Antibody Fv design against a DUF6465 family protein

The target is a DUF6465 family protein from Holdemanella porci, possibly a single domain of it. All structures and binding outcomes here are computational predictions, not measurements.

Target sequence: MKLNWYLQKNGKEIEIKEVEKKVKEELKNEGYKTKDVQDVKIYFNADEGIAYYTALFTEMKSKSGKIVLF

Starting Fv: VH: QVQLVQSGAEVKKPGSSVKVSCKTSGGTFNNYGINWVRQAPGQGPEWMGRVIPINDNTNYAQKFQGRITITADKSTSTAYMELSSLTSEDTAIYYCARLDLYSSHFALDYWGQGTLVTVSS VL: QSVLTQPPSASGTPGQRVTISCSGSSSNIGLDDVNWYQHLPGTAPKLLMSSGTYRASGVPARFSGSKSGTSASLAISGLRSEDEADYYCASFDISTFIWVFGGGTKLTVL

Here is the predicted structure of the unmutated complex.
Amino acid sequence: MKLNWYLQKNGKEIEIKEVEKKVKEELKNEGYKTKDVQDVKIYFNADEGIAYYTALFTEMKSKSGKIVLF
Amino acid sequence: QVQLVQSGAEVKKPGSSVKVSCKTSGGTFNNYGINWVRQAPGQGPEWMGRVIPINDNTNYAQKFQGRITITADKSTSTAYMELSSLTSEDTAIYYCARLDLYSSHFALDYWGQGTLVTVSS
Amino acid sequence: QSVLTQPPSASGTPGQRVTISCSGSSSNIGLDDVNWYQHLPGTAPKLLMSSGTYRASGVPARFSGSKSGTSASLAISGLRSEDEADYYCASFDISTFIWVFGGGTKLTVL
Repeated sequence: MKLNWYLQKNGKEIEIKEVEKKVKEELKNEGYKTKDVQDVKIYFNADEGIAYYTALFTEMKSKSGKIVLF
Repeated sequence: QVQLVQSGAEVKKPGSSVKVSCKTSGGTFNNYGINWVRQAPGQGPEWMGRVIPINDNTNYAQKFQGRITITADKSTSTAYMELSSLTSEDTAIYYCARLDLYSSHFALDYWGQGTLVTVSS
Repeated sequence: QSVLTQPPSASGTPGQRVTISCSGSSSNIGLDDVNWYQHLPGTAPKLLMSSGTYRASGVPARFSGSKSGTSASLAISGLRSEDEADYYCASFDISTFIWVFGGGTKLTVL
């Protein structure tokens, strides 16, 4: 079974997979390697049209950020 | 050169409303979220809300819900914050500040000069 | 009460190193970037540091930041009289989606 997830508001939508891709791209562009990522949490504020995320890395490093959804 | 220029100081009576403007220059207005922060005498800064000009969505602090309205005018690169039902507790300096929505840095990077709003009878 | 806790004042003499602390929680400083602002009354607050260690453009190298757990610190080395100002920490609180601030630290240069 293949599941595809979408967030939709006011006739606009974004596939959740695209948000995950944008987060990964942002972390890569900042020099973080996939092997160093321990946990990523993405918090969607649908009313605002923004996702906020936190990332935990090896060596007790962390980062937060935001992704425009719509 | 990035600049946020706010409207001038205001003296208001209890029960009235105030609308503060924040004109931005330097950069593309739609790339930023415009946040409003106030600081009352003897207190630390307090976040009030923000508008996302590209989609016009807002987020308001619960304390101000129902009496705050934040808007953006893309054609003039200007944000507005209106606060109604004023009391003396609303006497403060009101700041606008921007967040770059597409930068990996998560900061309110540039602020306006502040607008003093005094609420007295 | 401010959500982030700062000492209300700090002092030092020219040439000394001064640190200003900021305490928060797991939903803000513990997970998010920490911003530091320099504020002179009557002017716009000026961003000094973001992400704990990133120094904003035009800020002297003698300003530095660090973060550990739910606490952050701003350090000013080679203290100068022009550093006399109010200093604020700020962080994004992920549990509420709002910006939270410290009460500010008044730095006096003796």

The site is mostly strand surface, including Y43, Y52, T54, S62 to K66 and V68, flanked by a loop carrying D47 and E48 and a helix carrying E30. Numbering is sequential along each chain. Binder residues are marked VH or VL, and unmarked residues belong to the target. Each candidate is made from and compared with the reference, the best design so far.

1. VH L101M with VH F106G, both in CDR-H3, makes the Fv bind far worse in the prediction. No reliable pose emerges. In the reference, VH L101 touches V68, and VH F106 lies against Y52, S64, G65 and K66. Glycine removes that broad ring surface, a plausible cause, although the edits are not separated.

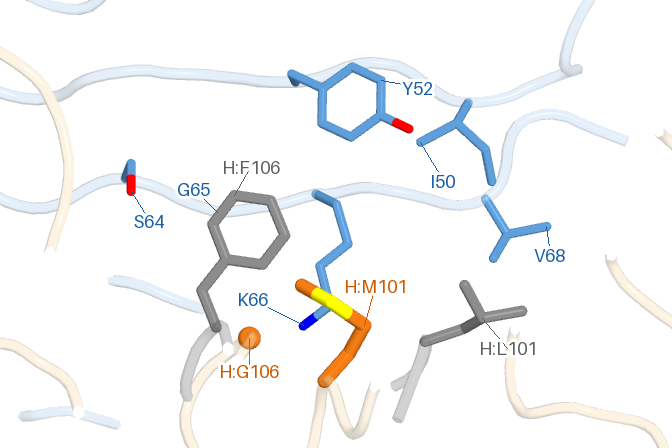
VH L101M and VH F106G overlaid on the reference pose near Y52, K66 and V68, with old side chains gray, new ones orange and target residues blue. The close-ups each come from a single predicted structure, whose polar contacts are dashed; some don't hold up in repeat predictions, and the text doesn't count them.

2. Introducing VH S104R in CDR-H3 gives a predicted decline in binding. Serine hydrogen-bonds to E30 and, through its backbone, to K63. Arginine forms a salt bridge with E30 but loses the K63 bond, and VL D32 leaves S64. The longer side chain may shift the fit more than the charge pair repays.

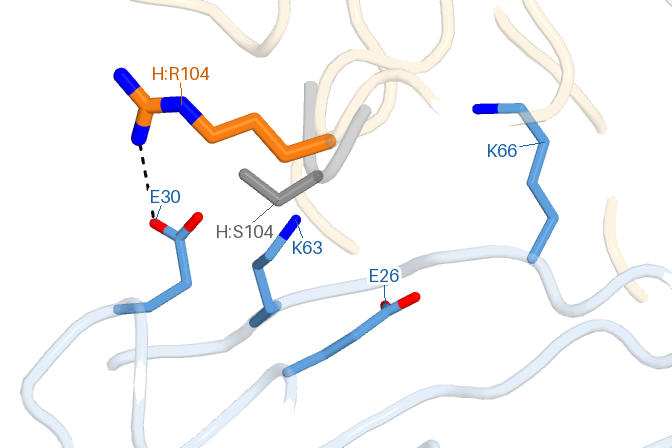
VH S104R with E26, E30, K63 and K66.

3. For VL F92L in CDR-L3, predicted binding deteriorates sharply. The phenylalanine rests against Y52, whereas the leucine candidate has no dependable pose. Hydrophobicity alone seems insufficient here, and the flat ring probably matters.

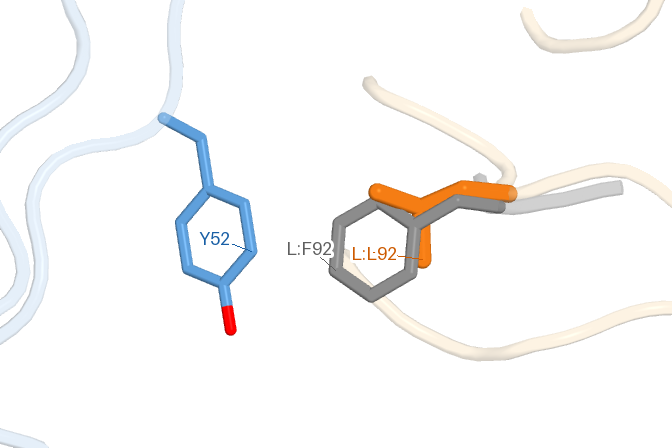
VL F92L beside Y52.

4. VH L99Q, VH S103E and VH F106W, all in CDR-H3, make the Fv a worse predicted binder. Tryptophan keeps the phenylalanine's contacts and glutamate keeps the backbone bond to K66, but glutamine only grazes K66, against which leucine packed. VH L101 also loses V68, and VH S104 loses its E30 packing and K63 bond, suggesting a displaced loop.

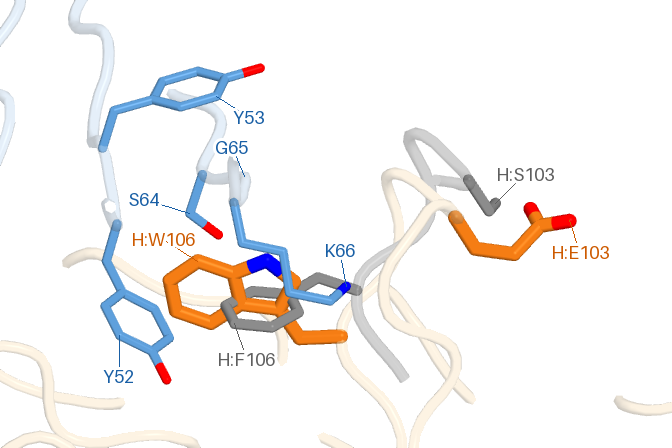
VH F106W and VH S103E with Y52, S64, G65 and K66.

5. Introducing VH R50N in CDR-H2 with VH D100G and VH Y102D in CDR-H3 brings a large predicted decline. The complex cannot be placed with confidence. The original residues supply a salt bridge to E48 and hydrogen bond to Y52, a backbone bond to K66, and packing on V68, respectively. Losing the charge pair, loosening the loop or putting a carboxylate beside valine could each contribute.

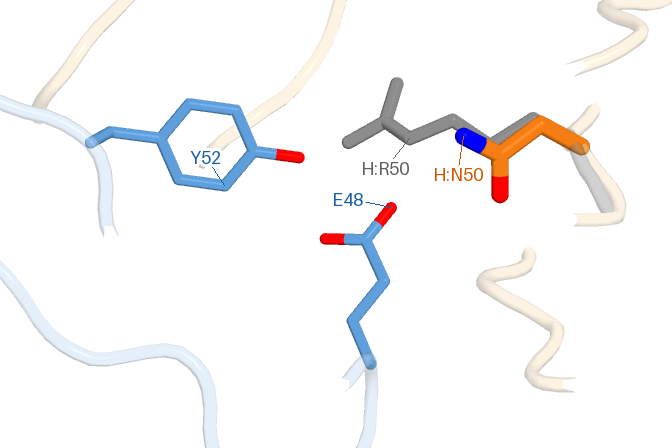
VH R50N overlaid on the reference pose with E48 and Y52.

6. With VH L99Y and VH S104G in CDR-H3 and VL F97W in CDR-L3, modelled binding deteriorates greatly. No trustworthy pose remains. Larger rings may crowd K66, where VH L99 sits, and Y43, N45 and Y52, where VL F97 sits. Glycine also removes the hydroxyl that bonds to E30.

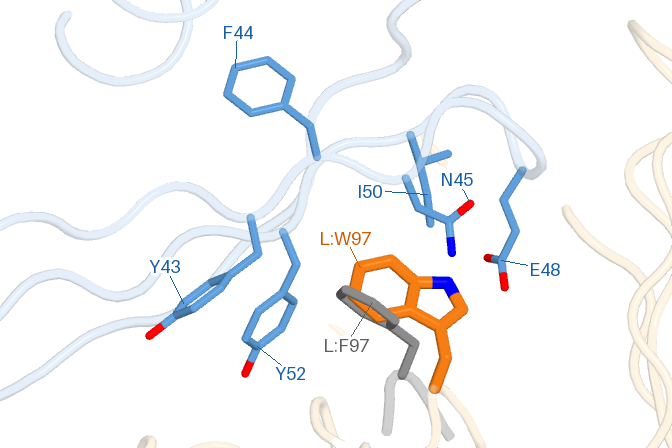
VL F97W with Y43, N45 and Y52.

7. VH N59D in CDR-H2 is predicted to make the Fv bind far worse. The asparagine lies against E48, and the aspartate candidate finds no convincing pose. Because the two side chains are similar in size, repulsion from E48 is the likely explanation.

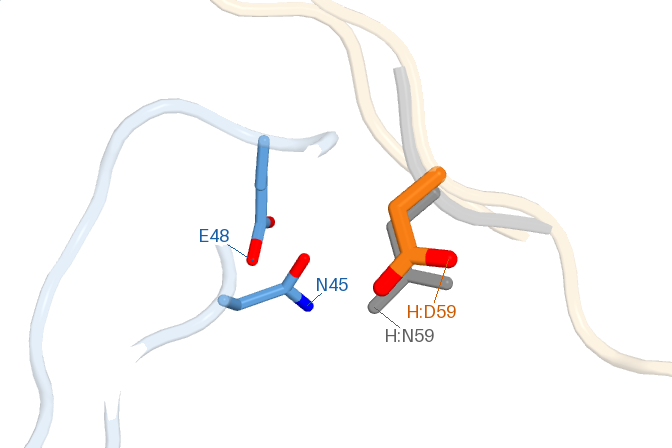
VH N59D overlaid on the reference pose with N45 and E48.

8. Introducing VH N57T in CDR-H2 yields a large predicted improvement. Threonine retains the asparagine's packing on E48 and bond to its backbone, while giving up D47. New hydrogen bonds link VH N55 to the G49 backbone and the VL L31 backbone to S62. The compact, branched side chain may seat the Fv better. This candidate becomes the reference.

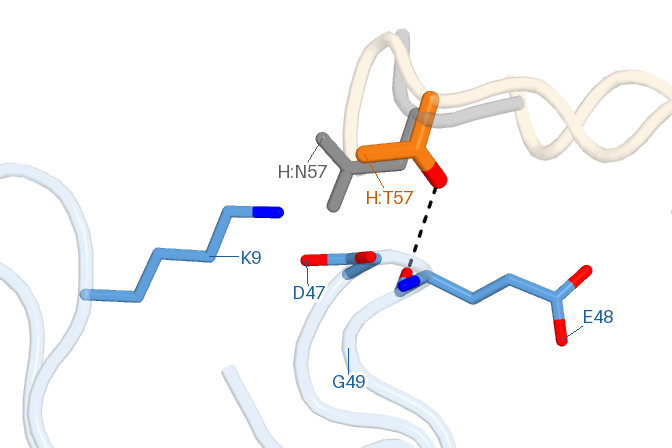
VH N57T with D47, E48 and G49.

9. For VH I54K in CDR-H2 with VL D32G in CDR-L1, predicted binding improves. Isoleucine had no stable contact, but lysine reaches V68 and bonds to the F70 backbone. Glycine gives up packing on S62 yet keeps the backbone bond to it. VL G30 now bonds to S62 and VL D33 to the S64 backbone, while the two bonds gained in candidate 8 disappear. Added reach and a closer approach by CDR-L1 may both help, and both edits enter the reference.

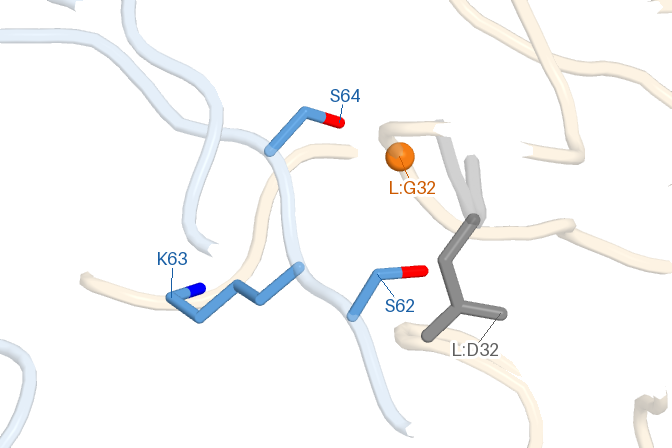
VL D32G with S62, K63 and S64.

10. VH L101F with VH F106L makes the Fv bind worse in the model. VH residue 101 moves from V68 to I50 and Y52, while leucine touches the same residues as VH F106 did, perhaps less fully. VH H105 gains a backbone bond to K66, but VH R50 loses Y52, VH K54 loses V68, and the VH T57 bond switches from E48 to D47.

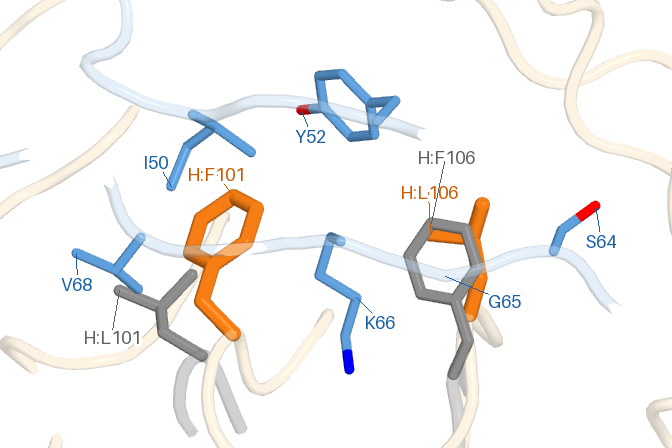
VH F106L and VH L101F with I50, Y52, K66 and V68.

11. Introducing VL I29H and VL L31D in CDR-L1 produces a predicted decline. VL residue 29 trades a marginal contact with S62 for one with T54. Aspartate loses the leucine's packing on T54 and finds no steady partner, suggesting that this spot suits a nonpolar side chain. Several VH contacts also rearrange.

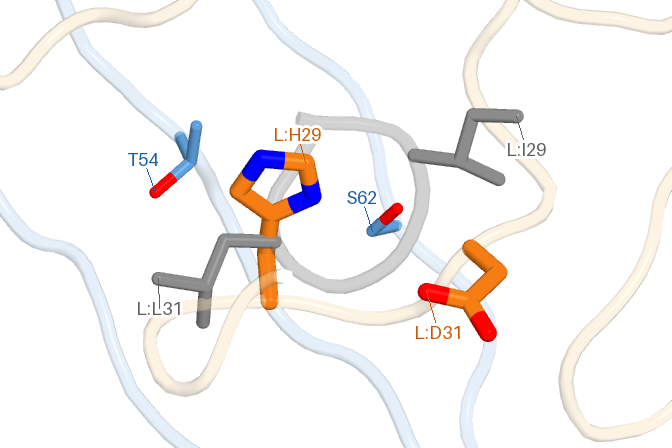
VL L31D and VL I29H near T54 and S62, with the old binder overlaid on the new pose.

12. With VL D33E in CDR-L1, predicted binding deteriorates. Glutamate keeps the aspartate's bond to the S64 backbone and adds packing on K63 and S64 and a salt bridge to K63. These gains do not explain the result, though a longer side chain may cost more to immobilize.

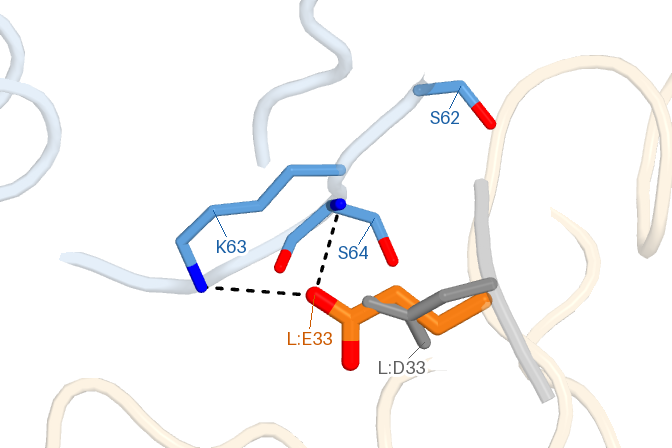
VL D33E with S62, K63 and S64.

13. VH N59A leaves predicted binding about the same, and the reference stands. Alanine touches E48 as asparagine does. The amide thus appears dispensable here, which supports charge as the problem in candidate 7.

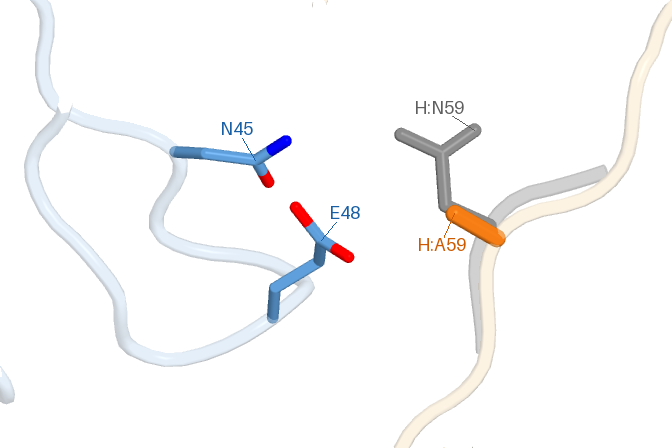
VH N59A with N45 and E48.

14. Introducing VH L101I, VL G32D and, in CDR-L3, VL I94T causes a steep predicted decline. No pose is well supported. The edits alter the branching beside V68, restore the aspartate near S62, and put a smaller, polar residue where isoleucine covered Y43, Y52, Y53 and T54. Their effects cannot be separated.

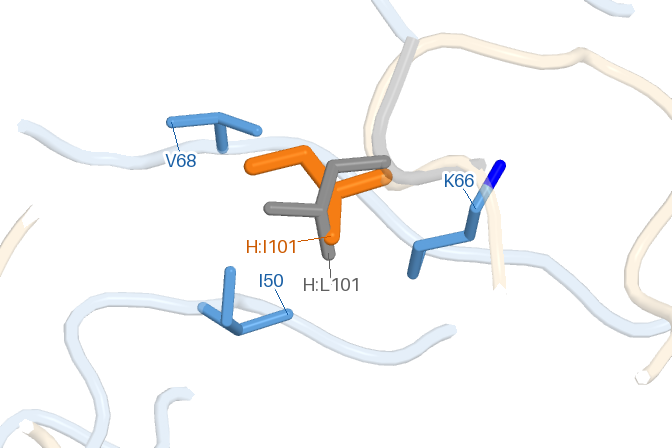
VH L101I overlaid on the reference pose with I50, K66 and V68.

15. For VH Y102I, predicted binding holds roughly steady, and the edit is not retained. The tyrosine's contact with V68 disappears, as does the VH K54 bond to F70. Both therefore seem peripheral.

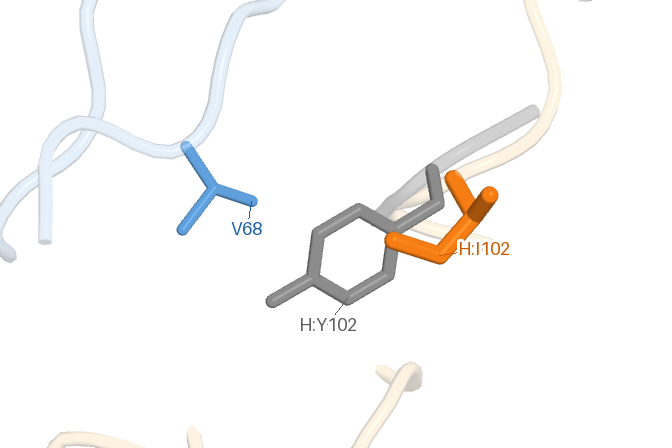
VH Y102I beside V68.

16. VH I52L in CDR-H2, VL G30Q in CDR-L1 and VL I94F make the Fv a better predicted binder. Leucine packs against E48 and I50, where isoleucine only brushed E48. Glutamine loses the glycine's bond to S62 and lightly touches L56 and S62. Phenylalanine leaves Y43, Y52 and Y53 to lie on T54 and S64. VH N59 gains a bond to E48, VH H105 a backbone bond to K66, and VH L101 a contact with I50. The VH R50–Y52, VH K54–V68 and VH T57–E48 backbone interactions lapse. They also lapse in candidates 10 and 11, so that loss does not decide the outcome. Better packing may explain the gain, and all three edits are kept.

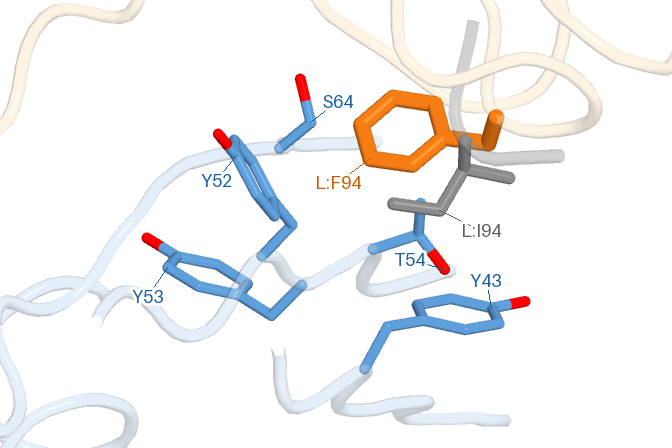
VL I94F with Y43, Y52, Y53, T54 and S64.

Candidate 16 is the best design overall, with a confidently modelled interface and far better predicted binding than the start. It carries VH I52L, VH I54K, VH N57T, VL G30Q, VL D32G and VL I94F.

Final Fv: VH: QVQLVQSGAEVKKPGSSVKVSCKTSGGTFNNYGINWVRQAPGQGPEWMGRVLPKNDTTNYAQKFQGRITITADKSTSTAYMELSSLTSEDTAIYYCARLDLYSSHFALDYWGQGTLVTVSS VL: QSVLTQPPSASGTPGQRVTISCSGSSSNIQLGDVNWYQHLPGTAPKLLMSSGTYRASGVPARFSGSKSGTSASLAISGLRSEDEADYYCASFDFSTFIWVFGGGTKLTVL

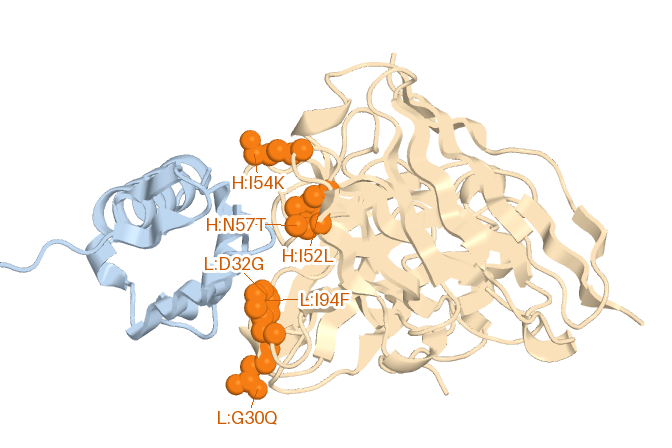
The final complex, with the target pale blue, the binder pale orange and side chains that differ from the start as orange spheres.

The predictions favor aromatic cover of the strand surface, with VL F92, VL F97 and VH F106 around Y52, supported by nonpolar VL L31 and VL F94 at T54 and by VH L52 and VH L101 at I50. At E48 they favor the positive VH R50, a compact threonine at VH 57 and a neutral residue at VH 59. Along K63 to K66, they favor backbone hydrogen bonds from CDR-H3, with the small VH S104 facing E30, the short VL D33 facing K63 and S64, and glycine at VL 32. Only VH 57, 59 and 104 and VL 33 and 92 among these are tested singly, so the other preferences are less certain.

The predictions argue against negative charge beside E48, shrinking the rings on Y52, and lengthening VH 104 or VL 33 to reach a salt bridge.